Researcher: The target is a bacterial 4a-hydroxytetrahydrobiopterin dehydratase, and the site is a mostly helical surface with adjoining loops and strands.

Target sequence: MTSLNEKTCIPCQGGFPPLPMDEKIQLKDQLDPRWSFTNDKKRLSLELACDKFNQPMAIANEIAKVADEQWHHPDLFISFGKLKVDLWTHKIDDLVESDFIFASKIDQILKSHKL

Starting antibody Fv: VH: QVQLQQSDAELVKPGASVKISCKASGYILIKPTMHWVKQKPEQGLEWIGYIDPGDGDTKYNEKFKGKATLTADKSSSTAYMQLNSLTSEDSAVYFCKMFGSSYWGQGTTLTVSS VL: DIVMTQSQKFMSTSLGNRVSVTCKASQNVGVVVAWFQQKPGQSPKTLIYSASERYSGVPDRFTGSGSGTDFTLTINNVQSEDLAEYFCQQAYYIELTFGGGTKLEIK

This is the structural model for those sequences.
């Protein structure tokens, strides 16, 4: 039996409706609380203080690997001591389930870096 | 709608052990860590620790190491907290809650009485 | 460990007034602060998350503000049902810590 996580949308194909606001809030409540809504709750954003340049770069490389495997690509901003991640489905300029699933995979990466 | 349902109140003798359960139900797509919190009457909230139900990873507040043991049953979406060697200082209400969520269990009252 | 301090343990006010409950973090926690309301015999209820975001179903009279180390919960037009204890919480670190609480009395 396939779990809901394995039935993710394919947002790059377009045509999927955005999640209702109550579902966005319910899924956000299941993420690391450092995720925030931005752009009128049409995007997820994470900003982290990191150690020097190597730590944010290492995390970004792990995110990139997952992004290619899942065919779901966030925007990443890296600077000295900082990582910023923005997630949304570009074709609809809004959020679907796969955006939240991807954010949860980032949460696991952060946990492995003790962040 | 997500719900966290905890097991019923317990009345136990000093020296005993208890196991409190917290069952998650509803629209749960992402399986967040489950946290446990202690509240004594007229006192604040005290974090005990968490368990990640996906891989069994745990972390404890140093004050509760040896006192609390956190486990989870993946198949039933249930987290457990066992409290050992109970004393009157363990009498409290115990809550489960999700890490990034506003969802709290209803609380389980533990009374340790001789 | 991050210490969350609510310096006022008790506050007293009248219906319709405005009150502010403060919370100070011992270290920078960004905006990762929640506010809870707890009535006797009940579990905590989330009012505010991410320092300033109202949770679903929370009246507009509850507002949150602050970032870094200084946070405020403001209750405008206090109602009789606002008689409760209010706690802040940081979750910037997974080791959750809570403020000591502020009990609101309504005269």
């Amino acid at each position: 039996m396939t779990s809901l996580n394995e039935k993710t949308c394919i947002p790059c194909q377009g045509g999927f409706p955005p999640l209702p606001m109550d579902e966005k809030i319910q899924l956000k409540d299941q993420l690391d609380p450092r995720w925030s809504f931005t752009n009128d709750k049409k995007r997820l954003s994470l900003e982290l203080a990191c150690d020097k340049f190597n730590q944010p770069m290492a995390i970004a490389n792990e995110i990139a690997k997952v992004a290619d495997e899942q065919w779901h690509h966030p925007d990443l901003f890296i600077s000295f001591g900082k990582l910023k991640v923005d997630l949304w489905t570009h074709k609809i300029d809004d959020l679907v389930e796969s955006d939240f699933i991807f954010a949860s995979k980032i949460d696991q990466i952060l946990k492995s870096h003790k962040l | 709608q997500v719900q966290l349902q905890q097991s019923d109140a317990e009345l136990v003798k000093p020296g005993a052990s208890v196991k409190i359960s917290c069952k998650a139900s509803g629209y749960i797509l992402i399986k967040p860590t489950m946290h446990w919190v202690k509240q004594k009457p007229e006192q604040g909230l005290e974090w005990i620790g968490y368990i990640d139900p996906g891989d069994g990873d745990t972390k404890y507040n140093e004050k509760f190491k040896g006192k609390a043991t956190l486990t989870a049953d993946k198949s039933s979406s249930t987290a457990y907290m066992q409290l050992n060697s109970l004393t009157s200082e363990d009498s409290a209400v115990y809550f489960c809650k999700m890490f990034g969520s506003s969802y709290w269990g209803q609380g389980t009252t533990l009374t340790v009485s001789s | 460990d991050i210490v969350m301090t609510q310096s006022q343990k008790f506050m007293s006010t009248s219906l319709g007034n405005r009150v502010s409950v403060t919370c100070k973090a011992s270290q920078n926690v960004g905006v990762v602060v929640a506010w809870f309301q707890q009535k006797p015999g009940q579990s905590p209820k989330t009012l505010i998350y991410s320092a300033s975001e109202r949770y679903s179903g929370v009246p507009d009279r509850f507002t949150g503000s602050g970032s870094g180390t200084d946070f405020t919960l403001t209750i405008n037009n206090v109602q009789s049902e606002d008689l409760a204890e209010y706690f802040c919480q940081q979750a910037y670190y997974i080791e959750l810590t809570f403020g000591g609480g502020t009990k609101l009395e309504i005269k």

How do the two meet?

Modeller: All structures and outcomes here are computed predictions, so real binding may differ. Numbering is sequential along each chain. Heavy-chain Y27, L29 and I30 in CDR-H1 lie against the target's helices, each making a backbone hydrogen bond to target Q30. Heavy-chain D52, D55 and D57 in CDR-H2 form salt bridges with target K111. CDR-H3 and the light chain surround the target stretch from D29 to R34. This starting design is the reference until something improves on it.

Researcher: What does heavy-chain G100F+S101G+S102T do?

Modeller: It gives a far poorer predicted binder. The original CDR-H3 residues all graze target D29, and the glycine also approaches target L31 and P33. The variant has no reliable placement, so its contacts are unknown. Phenylalanine may crowd the loop, but the three substitutions cannot be separated here.

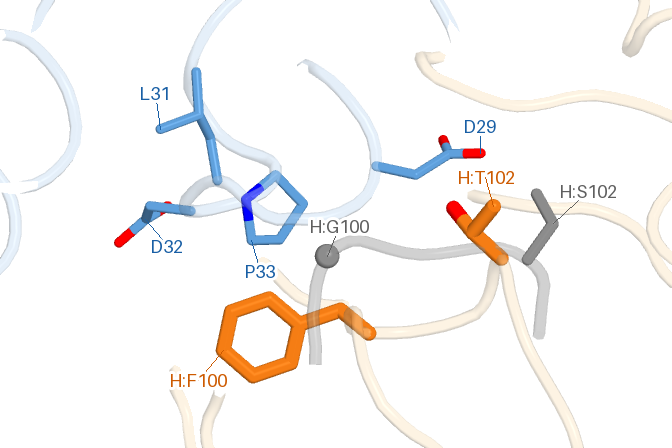
Heavy-chain G100F+S102T laid onto the reference pose by target D29, L31, D32 and P33, with old side chains gray, new ones orange and target residues blue. Throughout, dashed lines are the polar contacts of just the one model drawn; the text counts only contacts that most of the models share.

Researcher: And heavy-chain G100H alone?

Modeller: This too is a far poorer predicted binder. Glycine's light contacts give way to an uncertain pose. The position may have no room for a ring, or may need backbone angles that glycine adopts most easily.

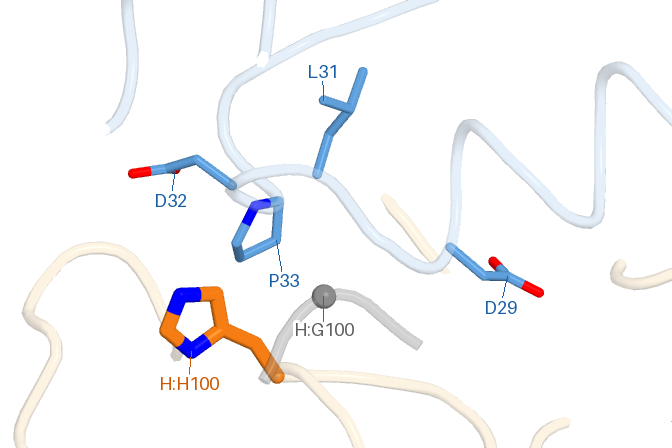
Heavy-chain G100H laid onto the reference pose, with target D29, L31, D32 and P33.

Researcher: What about heavy-chain Y103M?

Modeller: Predicted binding is about the same, so the reference stays. This CDR-H3 tyrosine rests against target D29, which methionine only brushes, and heavy-chain Y27 and P32 lose some packing. The ring seems dispensable in this setting.

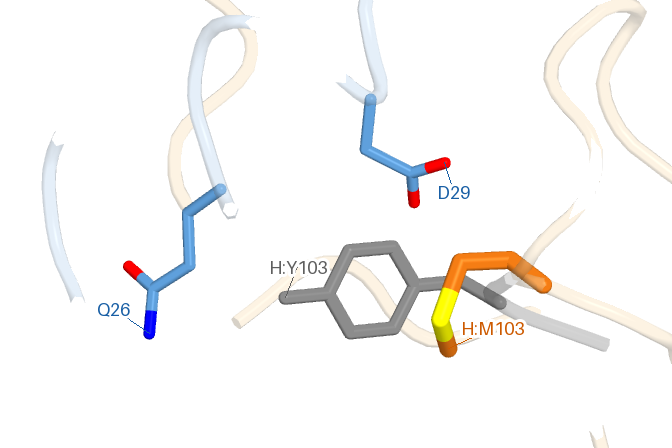
Heavy-chain Y103M beside target Q26 and D29.

Researcher: How does heavy-chain S102G with light-chain V32T+E53D fare?

Modeller: The result is a much poorer predicted binder. In the reference, light-chain V32 in CDR-L1 sits against target P33 and R34, light-chain E53 in CDR-L2 pairs with target K41, and the serine grazes target D29. No dependable pose emerges afterward. Added polarity, a shorter acid or a looser CDR-H3 could each contribute.

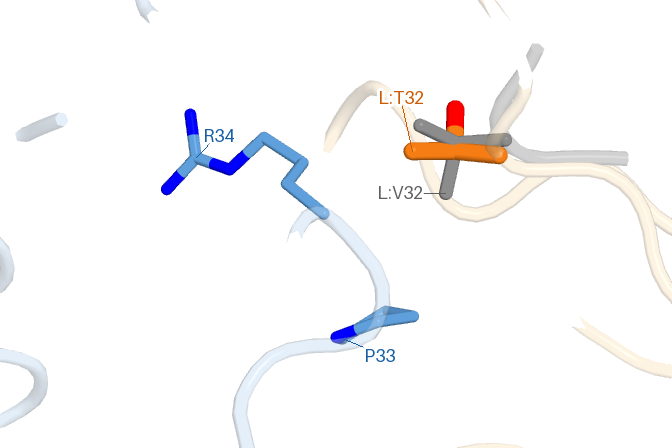
Light-chain V32T with target P33 and R34.

Researcher: And heavy-chain I28T+F99H with light-chain Y92E?

Modeller: That design is also a far poorer predicted binder. Heavy-chain F99 in CDR-H3 originally covers target D32 and P33, light-chain Y92 in CDR-L3 leans on target R34, and heavy-chain I28 skims target Q30. The new complex is too uncertain to interpret, and no single substitution can be blamed.

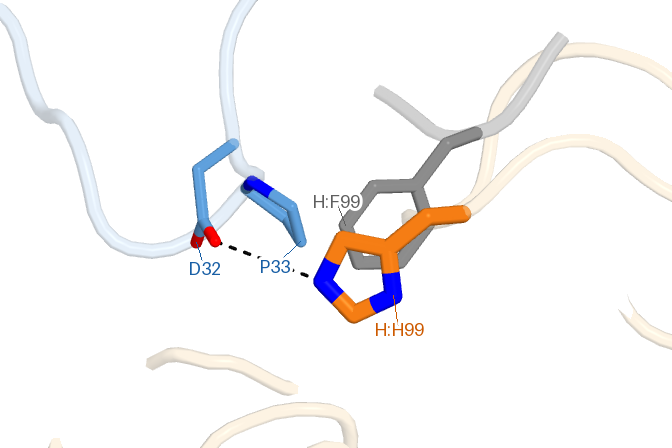
Heavy-chain F99H with target D32 and P33.

Researcher: What happens with light-chain Y55F?

Modeller: The Fv becomes a far poorer predicted binder, with no trustworthy pose. This CDR-L2 tyrosine lies against target I25. Phenylalanine keeps the ring and loses only the hydroxyl, so that contact does not explain the drop.

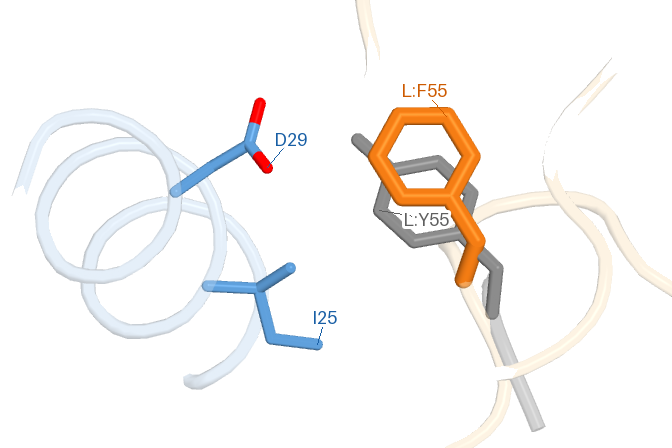
Light-chain Y55F near target I25 and D29.

Researcher: What about heavy-chain F99R?

Modeller: It is a better predicted binder and becomes the reference. Phenylalanine simply rests on target D32 and P33, whereas arginine keeps the proline contact and forms a salt bridge with the aspartate. That pairing plausibly outweighs the nearby positive charge of target R34 and the loss of packing between light-chain A91 and target P33.

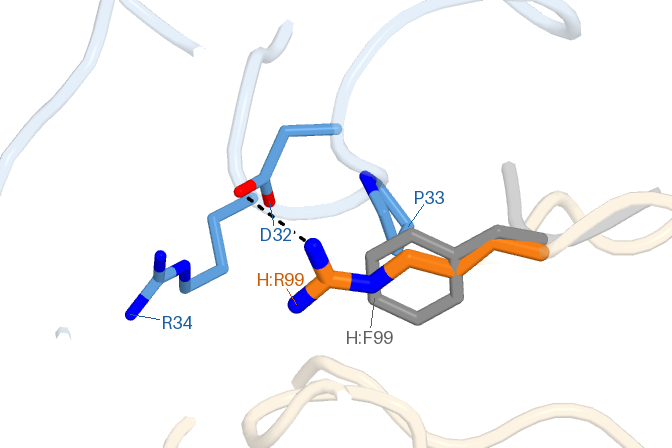
Heavy-chain F99R with target D32, P33 and R34.

Researcher: With that carried forward, what does heavy-chain S102T do?

Modeller: It makes a comparable predicted binder and is not kept. Serine and threonine both hydrogen-bond to target D29, so the shared hydroxyl appears to do the same job. A new backbone hydrogen bond from heavy-chain S101 to that aspartate brings no evident gain.

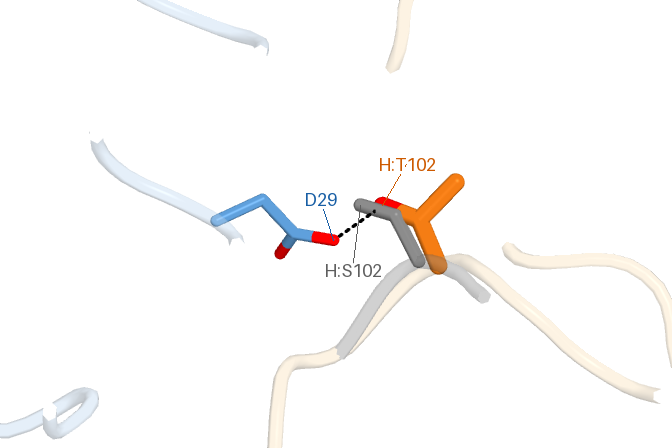
Heavy-chain S102T beside target D29.

Researcher: And light-chain A91L?

Modeller: Predicted binding is essentially unchanged, and alanine stays. Leucine reaches from CDR-L3 to press against target P33, which alanine now hardly meets. Light-chain Y55 gains packing with target I25, while heavy-chain K74 loses a salt bridge to target E6, so the changes may offset each other.

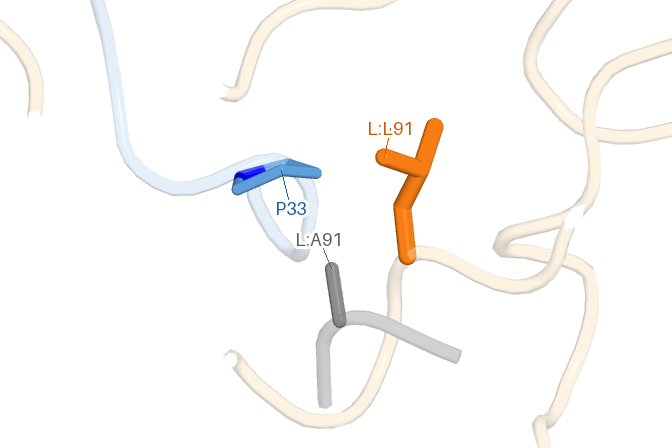
Light-chain A91L beside target P33.

Researcher: How about heavy-chain G100K?

Modeller: Lysine makes a far poorer predicted binder. The glycine has no consistent target contact in this reference, yet the variant cannot be placed with confidence. Since a flexible side chain fares as badly as histidine, glycine's small size or backbone freedom probably matters.

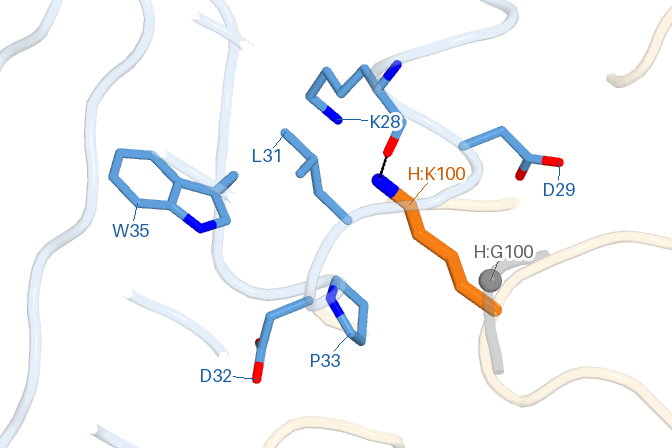
Heavy-chain G100K with target K28, D29, L31, D32, P33 and W35.

Researcher: What comes of heavy-chain L29K+D57Q with light-chain V32S?

Modeller: A poorer predicted binder. At heavy-chain 29, lysine keeps leucine's contacts with target L27 and Q30 but loses target E97, which also loses its hydrogen bond from heavy-chain Y27. Glutamine replaces a salt bridge to target K111 with a hydrogen bond. Serine scarcely reaches target P33 and R34, although light-chain A91 regains the proline. Any of these losses could be responsible.

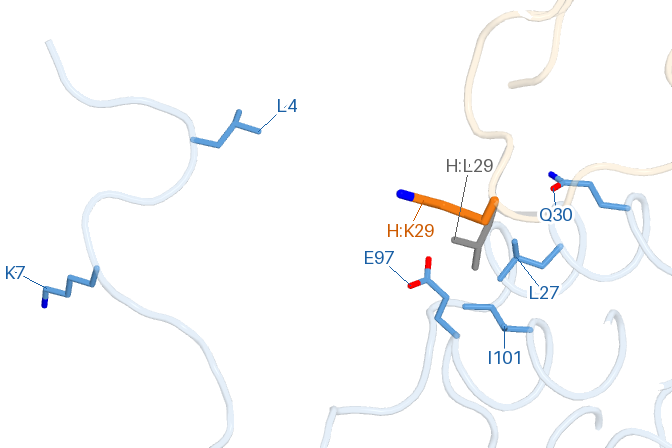
Heavy-chain L29K among target L4, K7, L27, Q30, E97 and I101.

Researcher: And light-chain Y55I?

Modeller: This is an equivalent predicted binder, so tyrosine remains. Here tyrosine only skims target D29, and isoleucine makes no lasting contact. Phenylalanine's large drop belongs to a different reference, so it does not establish a general need for the hydroxyl.

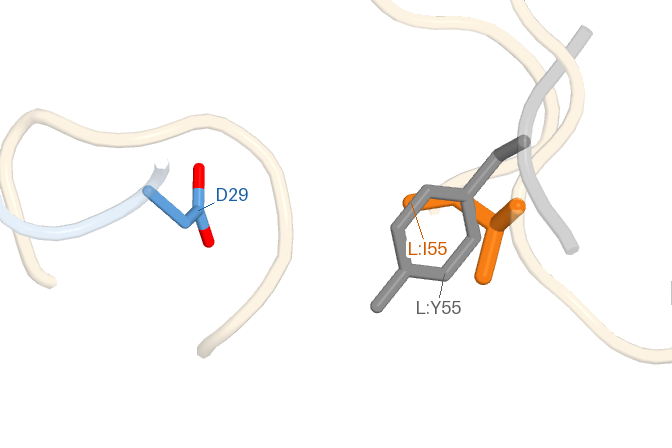
Light-chain Y55I near target D29.

Researcher: What does heavy-chain I30R do?

Modeller: It yields a better predicted binder, the new reference. Isoleucine nestles against target Q30, L31, F100 and S104, while arginine only brushes target N5, S104 and Q108 and drops the backbone hydrogen bond. The pose shifts: heavy-chain Y27 trades packing on target Q26 for E97, heavy-chain L29 trades target E97 for Q30 and F100, and heavy-chain K74 loses its salt bridge. The gain may come from this reseating of CDR-H1, since arginine's own contacts do not explain it.

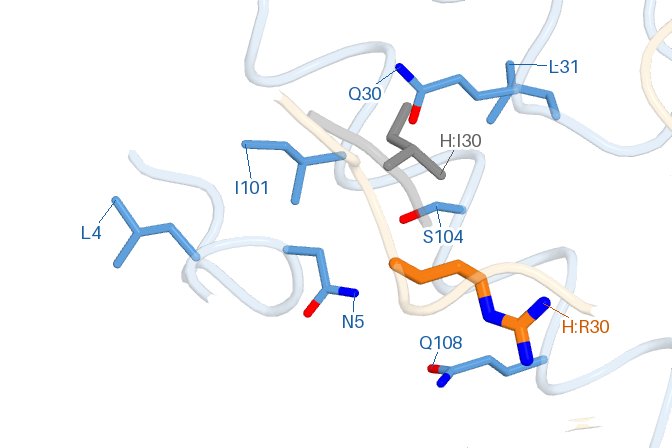
Heavy-chain I30R among target L4, N5, Q30, L31, I101, S104 and Q108.

Researcher: How does light-chain G30K+Y92N+Y93T fare?

Modeller: The design is a better predicted binder, and all three substitutions join the reference. In CDR-L1, lysine just reaches E47 on a target strand, where glycine has no stable contact. In CDR-L3, asparagine keeps little of tyrosine's contact with target R34, and position 93 has no regular partner before or after. Attraction between lysine and glutamate might help, but the contact is faint and no substitution is isolated.

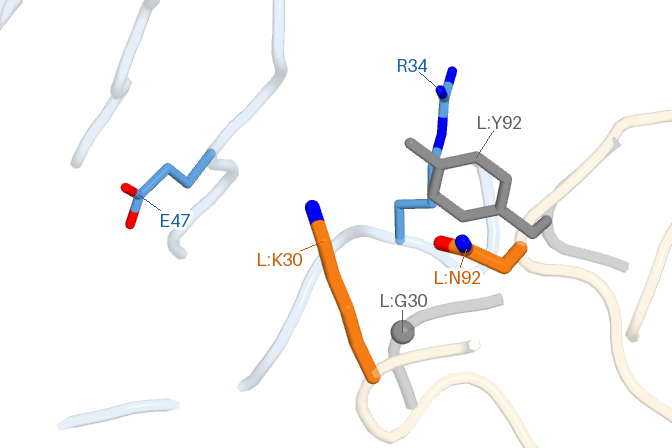
Light-chain G30K+Y92N with target R34 and E47.

Researcher: What about heavy-chain I28T+S101P with light-chain I94P?

Modeller: Together they make a poorer predicted binder. Threonine grazes target Q30 as isoleucine does, along with target S3 and L4. Heavy-chain 101 stays against target D29, and light-chain 94 still has no firm contact. Elsewhere, heavy-chain R30 loses the packing it now has with target S104, and light-chain Y55 loses its hydrogen bond and packing with target D29.

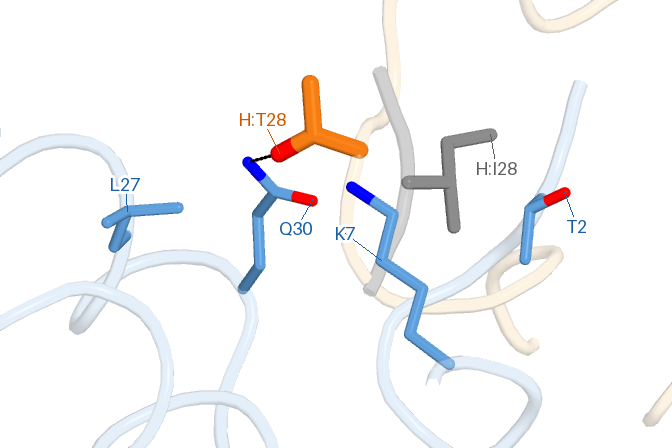
Heavy-chain I28T with target T2, K7, L27 and Q30.

Researcher: And heavy-chain S101P by itself?

Modeller: Again the design is a poorer predicted binder, so this proline could account for the preceding drop. Like serine it sits against target D29, but the hydrogen bond from light-chain Y55 to that aspartate disappears. Proline's rigid backbone may disturb how the loops gather there.

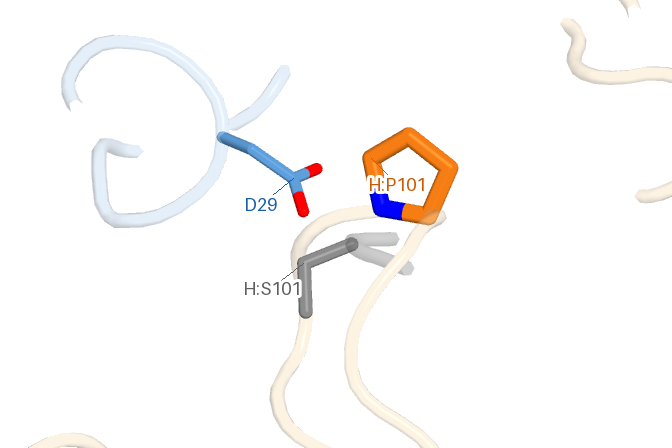
Heavy-chain S101P beside target D29.

Researcher: What happens with heavy-chain D57I?

Modeller: It is a poorer predicted binder. Aspartate's salt bridge to target K111 is gone, isoleucine finds no steady partner, and heavy-chain R30 loses packing with target S104. This suggests the charge matters even with neighbouring aspartates in place.

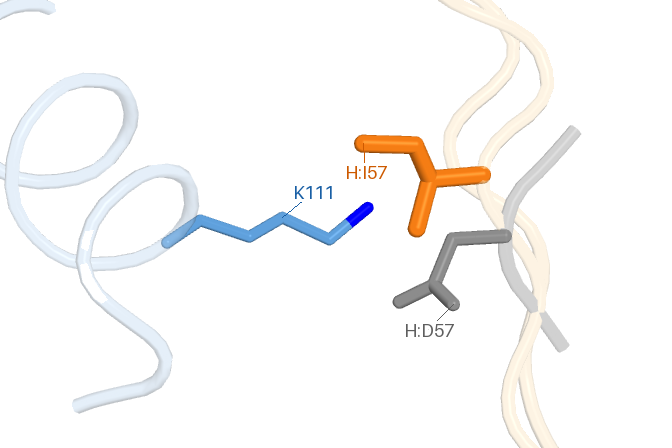
Heavy-chain D57I near target K111.

Researcher: Which design is best overall?

Modeller: The one carrying heavy-chain I30R+F99R and light-chain G30K+Y92N+Y93T. It is a far better predicted binder than the start, with a confidently modelled interface.

Its sequence: VH: QVQLQQSDAELVKPGASVKISCKASGYILRKPTMHWVKQKPEQGLEWIGYIDPGDGDTKYNEKFKGKATLTADKSSSTAYMQLNSLTSEDSAVYFCKMRGSSYWGQGTTLTVSS VL: DIVMTQSQKFMSTSLGNRVSVTCKASQNVKVVVAWFQQKPGQSPKTLIYSASERYSGVPDRFTGSGSGTDFTLTINNVQSEDLAEYFCQQANTIELTFGGGTKLEIK

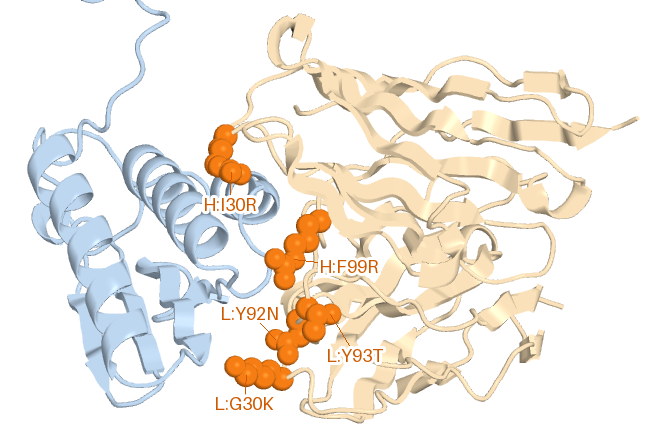
The whole final complex, with the target pale blue, the binder pale orange and side chains that differ from the start as orange spheres.

Researcher: So what does this target want from a binder?

Modeller: The predictions favor matched charges around a closely fitted CDR-H1. That means aspartates at heavy-chain 52, 55 and 57 around target K111, arginine at heavy-chain 99 for target D32, and light-chain E53 opposite target K41. Aromatic heavy-chain Y27 and aliphatic L29 lie along the helices and hold target Q30 through backbone hydrogen bonds, while arginine is preferred to isoleucine at heavy-chain 30. Hydroxyl-bearing heavy-chain S102 and light-chain Y55 hydrogen-bond to target D29, and nonpolar light-chain V32 covers target P33 and R34. Several of these roles rest on modelled contacts without an isolating substitution, and the retained light-chain substitutions are supported only as a set.

The predictions argue against replacing glycine at heavy-chain 100 with a large residue, putting proline at heavy-chain 101, or removing the charge at heavy-chain 57. Light-chain 55 calls for caution, and extra bulk at light-chain 91 brings no predicted benefit.